The target is a TerB family tellurite resistance protein from Olleya, possibly a single domain of it.

Target sequence: MSNSTNLQQQLYQNLGKLFYAIAMSDGVVENSEIEALKKAVHNLWNNSKDAVVMVDAFHWLNDDREYTSEQCFKSFTQFKKANQDLFSEEIKKKIKDTAIAIASSFAKTNKSELLLLAKLEIELNKD

Starting antibody Fv, numbered sequentially along each chain: VH: EVQLLESGGGLVQPGGSLRLSCAASGLTFSRAAMTWVRQAPGKGLEWVSGIIGRRNTTYYADSVKGRFTISRDNSKNTLYLQMNSLRAEDTAVYYCAKLDVAYNYLDYWGQGTLVTVSS VL: DIQMTQSPSSLSASVGDRVTITCRSSQGTSNYLAWYQQKPEKAPQSLIYANDELASGVPSRFSGSGSGTDFTLTISNLQPEDFATYYCQQHVLIRATFGGGTKVEIK

This is the structural model for those sequences.
Amino acid sequence: MSNSTNLQQQLYQNLGKLFYAIAMSDGVVENSEIEALKKAVHNLWNNSKDAVVMVDAFHWLNDDREYTSEQCFKSFTQFKKANQDLFSEEIKKKIKDTAIAIASSFAKTNKSELLLLAKLEIELNKD
Amino acid sequence: EVQLLESGGGLVQPGGSLRLSCAASGLTFSRAAMTWVRQAPGKGLEWVSGIIGRRNTTYYADSVKGRFTISRDNSKNTLYLQMNSLRAEDTAVYYCAKLDVAYNYLDYWGQGTLVTVSS
Amino acid sequence: DIQMTQSPSSLSASVGDRVTITCRSSQGTSNYLAWYQQKPEKAPQSLIYANDELASGVPSRFSGSGSGTDFTLTISNLQPEDFATYYCQQHVLIRATFGGGTKVEIK
Repeated sequence: MSNSTNLQQQLYQNLGKLFYAIAMSDGVVENSEIEALKKAVHNLWNNSKDAVVMVDAFHWLNDDREYTSEQCFKSFTQFKKANQDLFSEEIKKKIKDTAIAIASSFAKTNKSELLLLAKLEIELNKD
Repeated sequence: EVQLLESGGGLVQPGGSLRLSCAASGLTFSRAAMTWVRQAPGKGLEWVSGIIGRRNTTYYADSVKGRFTISRDNSKNTLYLQMNSLRAEDTAVYYCAKLDVAYNYLDYWGQGTLVTVSS
Repeated sequence: DIQMTQSPSSLSASVGDRVTITCRSSQGTSNYLAWYQQKPEKAPQSLIYANDELASGVPSRFSGSGSGTDFTLTISNLQPEDFATYYCQQHVLIRATFGGGTKVEIK
């Protein structure tokens, strides 16, 4: 029996915001990016009941479309700043691998995605 | 510019039913995350229910689960709360509110509609 | 489920005072802590979101702080229009939990 903690669910929800920010960076979310996230949840995040929250949060933002890539990235970085203890080296690696998978799911990674991947690398290396 | 207007409150007997409506404007309603929050007279705020996403995933407080049903009609930009098996403790002002899914707070609130459950 | 405990439940203060309201969560919380202001017979209004971000139009005498389980709303230079009840709130997914409220009365 496995229970997610409320803070762990908030982690996964905020990861969904991050991955949406990457996918939305040029204003268009491609189906290949959605599928890359789903695949990563299955393969890297163990397709657990709690990790599916990443996909749910991504879809909530994509359905809403009232938020920019920059707003969603900022929301993630605010969460990371407030909860640094949740970001183990293992978690950071999974985050980076998932972000790269999303950005690479199309034939070419655009400039906006490259910029966000660079910002993400810097953010995860703080403290 | 976002406006939320509740209606449908009134006096009802215990065990009765009532349907609340919330007319929304100034937002893309079919994509918004919407909630109901209630406040008993002289008491604090209590979250009741929420609906989110294109699949209309619904969530309920334990105190109302099985008795209340949240739904929406996107063609009318209207959120509903069907309240069945009403009890005296359901007496409250009912607010509809929009959830900001990026920052997880209720950024817009209606003015509320009063439901009184009394014999 | 998460329990949110606010203290004090009420307070009286003079114009110009600095008042502090606390909110404690039974479990660790994130950047989802929000504060709402509710004036008598009015709907609540957003005051602070993401622990310390001011909602639009909110005066800078309001500030939020805290992390983990302990959060604080501070009103510096209390004004007569700040007479209201204040609620903290957090979300898990779309489920919200509110604190019990703090009524601020102006002497």

The structures and binding effects described here, however plausible, are only predictions and were not measured.

The first design carried light E53S, in CDR-L2, where the glutamate had been hydrogen-bonded to target Gln78. The mutation was predicted to be tolerated, with no real gain, so the starting antibody remained the working design. The short serine hardly reached Gln78, while light Asn31 now packed against it. The original hydrogen bond was apparently dispensable.

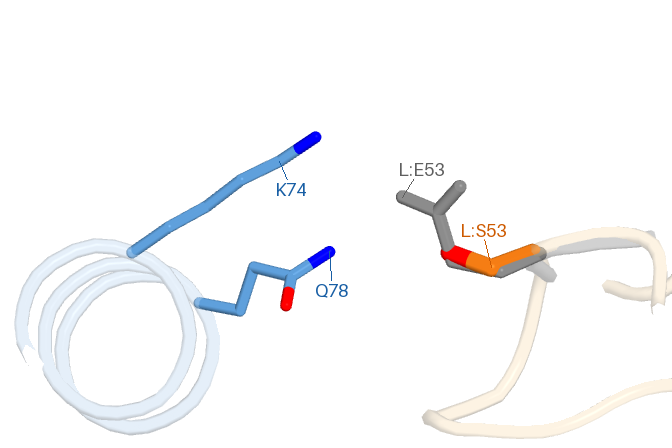
Light E53S beside target Lys74 and Gln78, with the old side chain in gray, the new one in orange and the target's residues in blue. Dashes in these pictures mark polar contacts in a single prediction; the description keeps to bonds found in a majority of the models.

Heavy I52S and heavy Y105S came together. Ile52, in CDR-H2, had rested on target Trp60, whereas Tyr105, in CDR-H3, had no stable contact with the target. Computed binding went down sharply, and the pair was dropped. The complex could not be placed reliably, leaving no new contacts to read. Serine would be a poor cover for an indole ring, but losing the tyrosine could equally have unsettled CDR-H3.

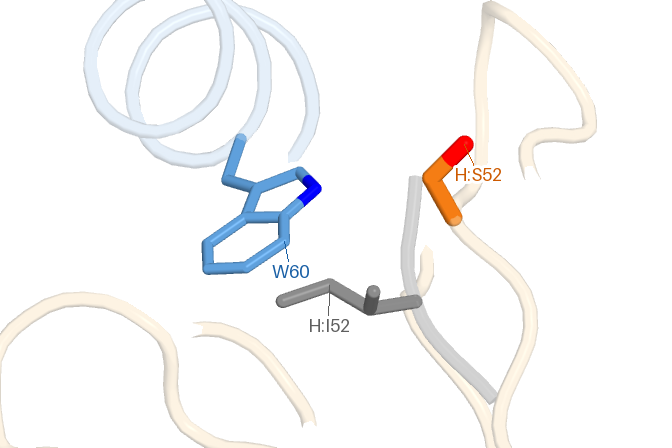
Heavy I52S and target Trp60.

Next came light S30W and light L93H. Ser30, in CDR-L1, had hydrogen-bonded to target Gln10. Leu93, in CDR-L3, had lain against target Val53 and Trp60, with its backbone bonded to Gln13. This design was far inferior by the score and was discarded. Again the model gave no trustworthy binding geometry. Tryptophan may have been too bulky for the serine's place, or histidine ill suited to a nonpolar patch.

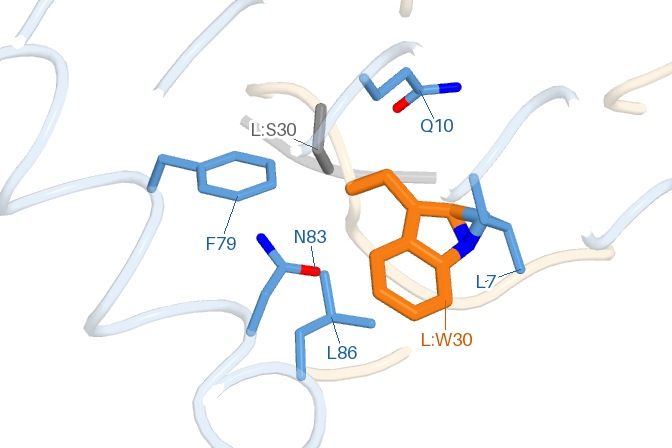
Light S30W among target Leu7, Gln10, Phe79, Asn83 and Leu86.

Heavy D100N changed a single CDR-H3 residue that had packed against target Tyr67. The mutant was predicted to bind more tightly and became the working design. Asparagine stayed on Tyr67. Elsewhere, light Glu53 gained a salt bridge to target Lys74, light Leu93 moved from Trp60 toward Gln9 and Gln13, and heavy Val101 lost a backbone hydrogen bond to Tyr67. Since the mutation kept the shape and removed the charge, the likeliest explanation was that a carboxylate sat poorly near the target loop bearing the acidic Asp64 and Glu66.

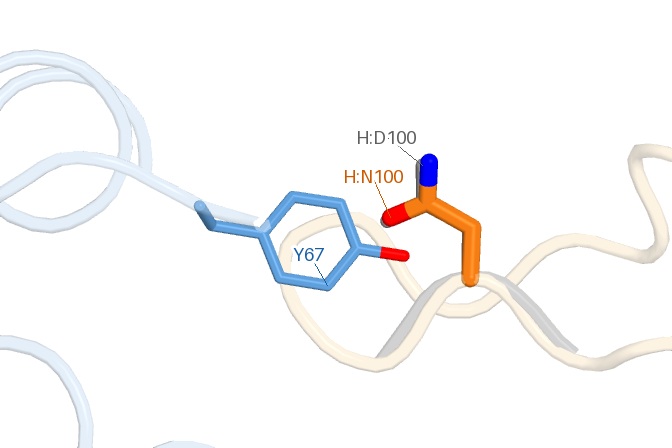
Heavy D100N and target Tyr67.

Heavy Y103Q was paired with light H91L. The CDR-H3 tyrosine had leaned on target Ser75, and the CDR-L3 histidine had bonded to target Gln10 through its backbone. Computed binding hardly moved, and neither mutation was kept. Heavy Gln103 only grazed target Lys17, Gln71, Ser75 and Gln78, and light Leu91 made no lasting contact. Light Leu93 returned from Gln9 to Trp60. Neither of the replaced side chains seemed essential.

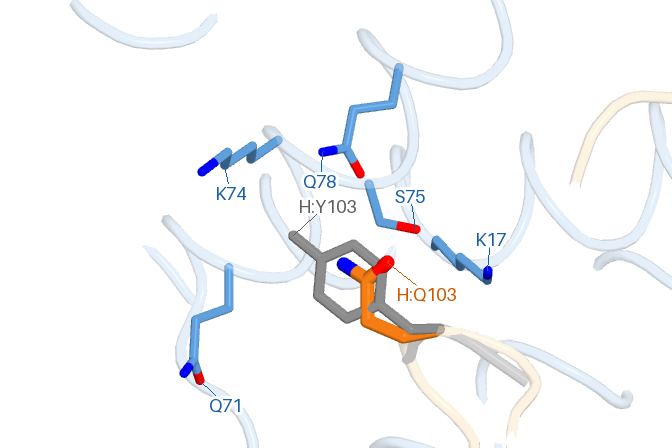
Heavy Y103Q near target Lys17, Gln71, Lys74, Ser75 and Gln78.

Light S30T and light I94M followed. In the working design Ser30 now only brushed target Ala82 and Asn83, while Ile94, in CDR-L3, packed on target Trp60. The pair was computed to be unfavorable and was left behind. Threonine made glancing contact with Gln10 and Asn83, methionine failed to settle on the target, and light His91 lost its backbone bond to Gln10. A flexible methionine may have held the tryptophan less well than a branched isoleucine, though the threonine could have shared the cost.

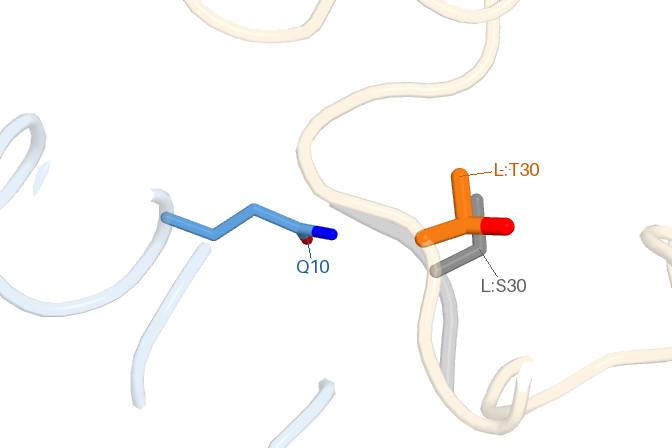
Light S30T and target Gln10.

Another design combined heavy I52V with heavy A102L. Ile52 had packed on target Trp60. Ala102, in CDR-H3, had touched target Tyr67 and made backbone hydrogen bonds to Lys17 and Ser75. Computed binding went up, and both mutations entered the working design. Valine still covered Trp60. Leucine kept the backbone bonds and nestled among Lys17, Leu61, Tyr67, Gln71, Cys72 and Ser75, apparently filling a pocket that alanine had left largely empty. That packing probably outweighed the loss of several polar contacts, including the salt bridge from light Glu53, although the valine's share was not tested separately.

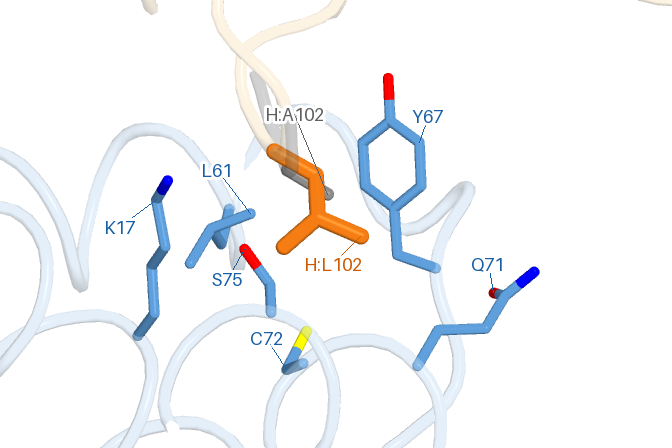
Heavy A102L among target Lys17, Leu61, Tyr67, Gln71, Cys72 and Ser75.

Heavy L106F altered a CDR-H3 residue with no consistent contact to the target. The mutation was computed to be neutral and was not retained. Phenylalanine did not reach the target either, and light Asn31 slipped off target Phe79. Extra bulk this far from the target surface seemed to offer nothing.

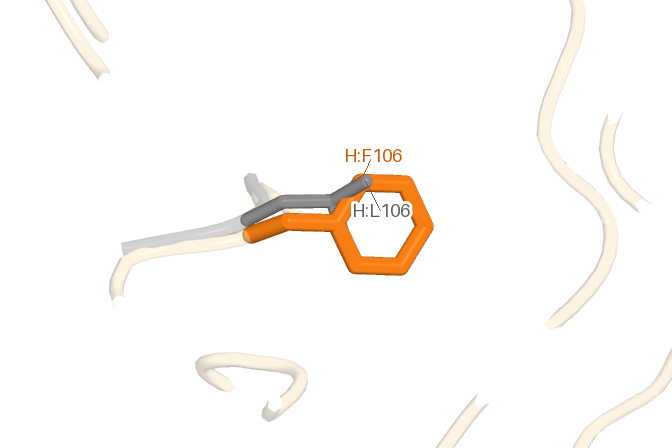
Heavy L106F, with no target residue close enough to be drawn.

Heavy Y59D was then combined with heavy L102E. Tyr59, in CDR-H2, had skimmed target Trp60, and Leu102 had occupied the pocket lined by target Leu61, Tyr67 and Cys72. The pair was predicted to be severely damaging, so the working design stood. No dependable arrangement of the complex emerged. Burying a carboxylate in a largely nonpolar pocket would be costly even with target Lys17 nearby, which made the glutamate the main suspect, but the aspartate could not be cleared.

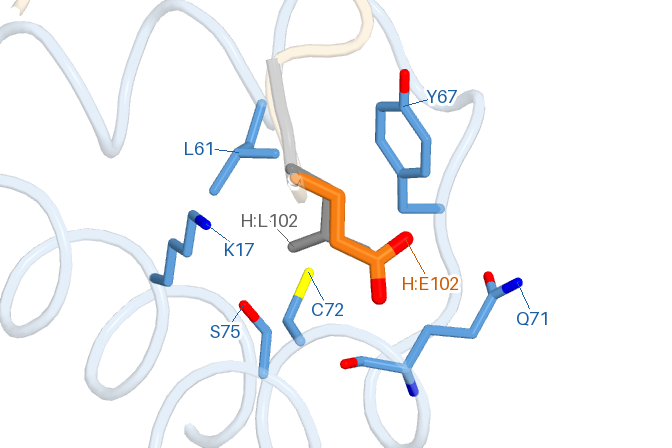
Heavy L102E with target Lys17, Leu61, Tyr67, Gln71, Cys72 and Ser75.

Heavy N100L and heavy N104A replaced two CDR-H3 asparagines. Asn100 had packed on target Tyr67, and Asn104 had hydrogen-bonded to target Gln13. This design was predicted to bind more weakly and was set aside. Leucine lay against Glu66 and Tyr67, while alanine lost touch with the target. The loop's contacts also shifted: heavy Leu102 lost its backbone bond to Lys17 and gained one to Tyr67, and heavy Tyr103 left Ser75 for Gln71. One or both amides may have helped hold the loop in position.

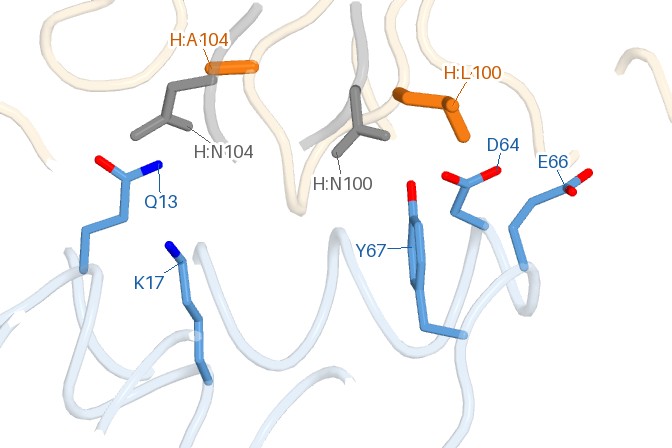
Heavy N100L and N104A with target Gln13, Lys17, Asp64, Glu66 and Tyr67.

Heavy R54F came with light E53Y. Arg54, in CDR-H2, had engaged target Asp63 through packing, a salt bridge and a backbone hydrogen bond, while lying close to the like charge of target Arg65. Glu53 had bonded to target Gln78. By the score the result was inferior, and it was not carried forward. Tyrosine preserved the bond to Gln78, but phenylalanine scarcely met Asp63. Losing the close fit to that aspartate, backbone bond included, was a plausible cause, though the tyrosine may have contributed.

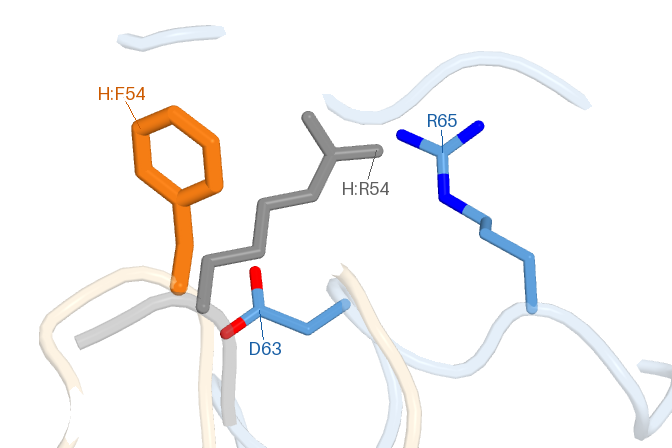
Heavy R54F near target Asp63 and Arg65.

Heavy N56D and light L93S were tried next. Asn56, in CDR-H2, had made no regular contact with the target, whereas Leu93 had packed on target Gln9, Gln13, Val53 and Trp60 and bonded to Gln13 through its backbone. Both were predicted to be tolerated as a pair, without displacing the working design. The aspartate stayed clear of the target, the serine barely reached Gln13 and Trp60, and light Thr29 gained a hydrogen bond to Gln10. Unless that bond compensated, the leucine mattered less than its contacts suggested.

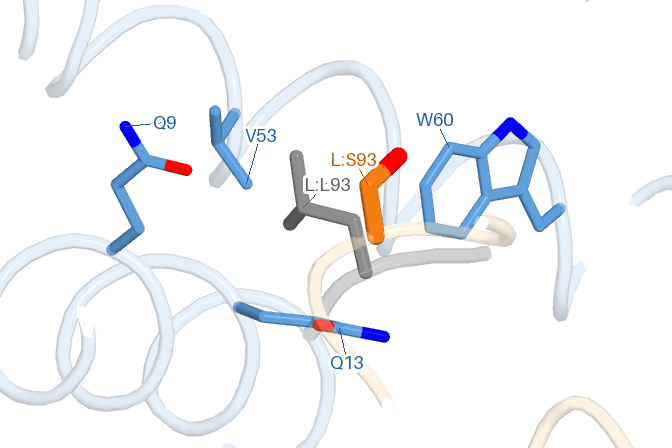
Light L93S with target Gln9, Gln13, Val53 and Trp60.

Heavy L102F accompanied light Y32S. Leu102 had filled the pocket beside target Tyr67, and Tyr32, in CDR-L1, had packed on target Asn14 and hydrogen-bonded to Asn14, Lys17 and Ser75. The design was about level by the score, so neither mutation was adopted. Phenylalanine retained most of the pocket contacts but lost Leu61 and the backbone bond to Ser75. The serine bonded to target Gln10 instead of the tyrosine's partners. The pocket apparently had room for an aromatic ring, and the tyrosine looked replaceable, although opposing effects might have cancelled.

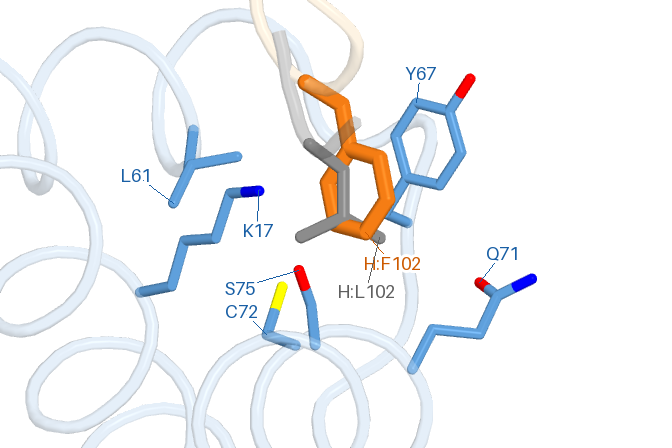
Heavy L102F among target Lys17, Leu61, Tyr67, Gln71, Cys72 and Ser75.

Heavy R54K and heavy Y59L both fell in CDR-H2, where the arginine had paired with target Asp63 and the tyrosine had lightly touched target Trp60. Computed binding was essentially unchanged, and the working design stayed as it was. Lysine kept the packing and backbone bond to Asp63, without the salt bridge or the close approach to Arg65. Leucine made no persistent contact. This suggested that the fit against Asp63 counted for more than the ion pair.

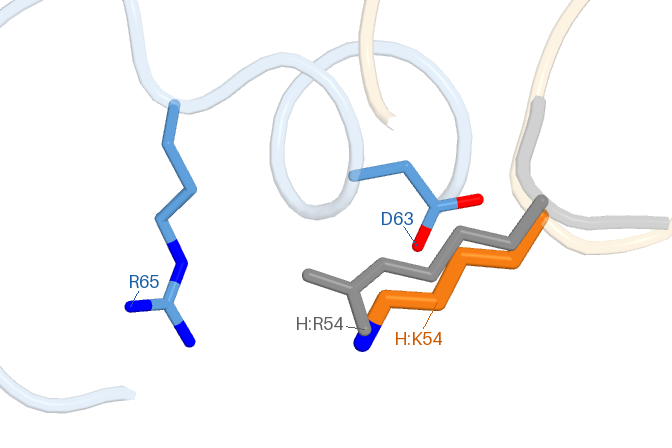
Heavy R54K near target Asp63 and Arg65.

Heavy R54I was joined by light Y32E. Arg54 had again been sitting on target Asp63 near Arg65, and Tyr32 had been bonded to target Asn14, Lys17 and Ser75. The combination was predicted to be advantageous and became the working design. Isoleucine preserved the packing and backbone bond to Asp63 with no charge to repel Arg65. Glutamate traded the tyrosine's hydrogen bonds for a salt bridge to Lys17. Since lysine at heavy 54 and serine at light 32 had each appeared in neutral designs, the new ion pair was an attractive explanation, but the credit could not be divided.

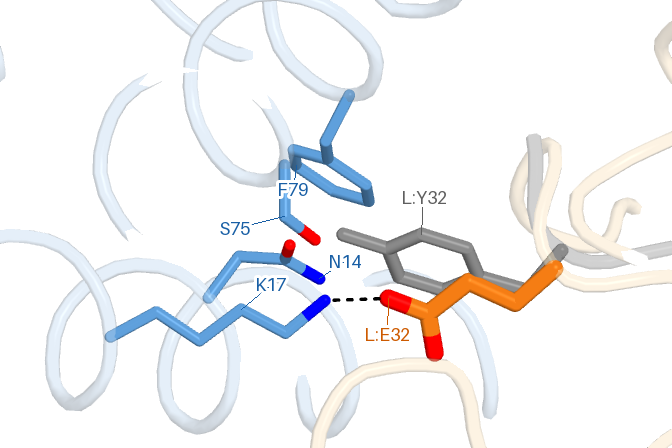
Light Y32E with target Asn14, Lys17, Ser75 and Phe79.

Light T29V was paired with light H91F. Thr29, in CDR-L1, had made only faint contact with target Asn6, Leu7, Gln10 and Asn83, and His91 had bonded to Gln10 through its backbone. The pair was computed to be favorable, and both mutations were kept. Valine merely brushed Asn6, Leu7 and Gln10, and phenylalanine grazed Gln10 and Gln13, so their own contacts did not explain the gain. However, light Val92 now packed on target Gln9 and Gln10, and heavy Val101 on Trp60. The new residues may have helped indirectly, by shaping the loops.

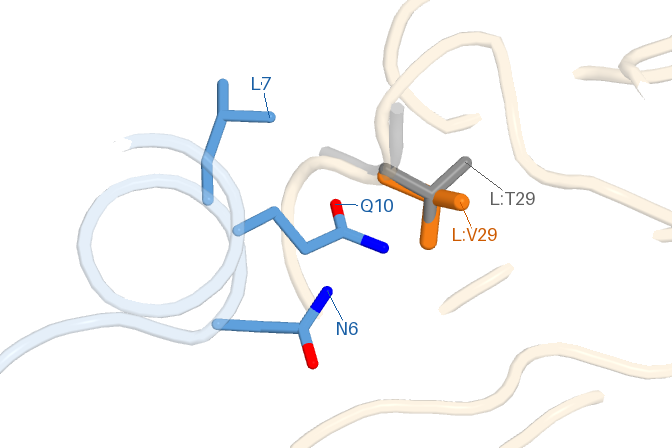
Light T29V near target Asn6, Leu7 and Gln10.

This was the best design overall, carrying heavy I52V, R54I, D100N and A102L with light T29V, Y32E and H91F. It was predicted to bind far more tightly than the starting antibody, and its interface was modelled with confidence.

Final sequence: VH: EVQLLESGGGLVQPGGSLRLSCAASGLTFSRAAMTWVRQAPGKGLEWVSGIVGIRNTTYYADSVKGRFTISRDNSKNTLYLQMNSLRAEDTAVYYCAKLNVLYNYLDYWGQGTLVTVSS VL: DIQMTQSPSSLSASVGDRVTITCRSSQGVSNELAWYQQKPEKAPQSLIYANDELASGVPSRFSGSGSGTDFTLTISNLQPEDFATYYCQQFVLIRATFGGGTKVEIK

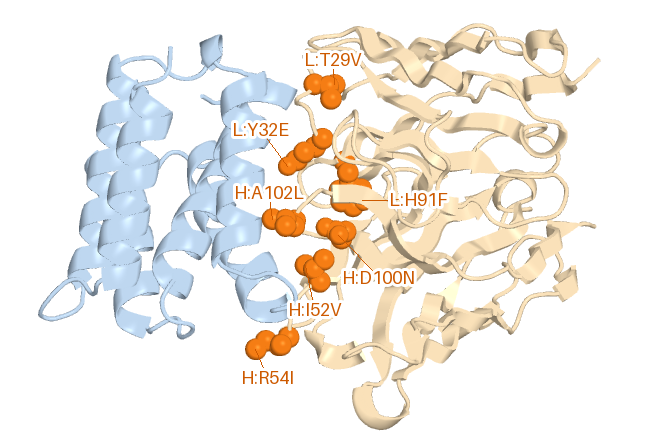
The whole final complex, with the target in pale blue, the binder in pale orange and side chains that differ from the start as orange spheres.

For this target, the predictions favored an interface centered on CDR-H3. Heavy 102 did best with a sizeable nonpolar side chain in the pocket formed by target Leu61, Tyr67 and Cys72, with leucine preferred and phenylalanine tolerated. Heavy 100 favored a neutral amide against Tyr67, the one gain traced to a single mutation. Target Trp60 was best covered by branched aliphatic residues at heavy 52, heavy 101 and light 94. Heavy 54 suited a residue that preserved the packing and backbone bond to target Asp63, and it needed no positive charge.

On the light chain, the predictions favored glutamate at 32 opposite target Lys17, and small or polar residues such as Ser30, Gln27 and Gln90 bonding to target Asn6 and Gln10. Nonpolar residues at light 29 and 91 were favored as a pair, while light 53 and 93 both accepted serine.

The predictions argued against a carboxylate at heavy 100 and, less certainly because these mutations came in pairs, against one at heavy 102, serine at heavy 52, phenylalanine at heavy 54, tryptophan at light 30, methionine at light 94, and removing both CDR-H3 amides at once.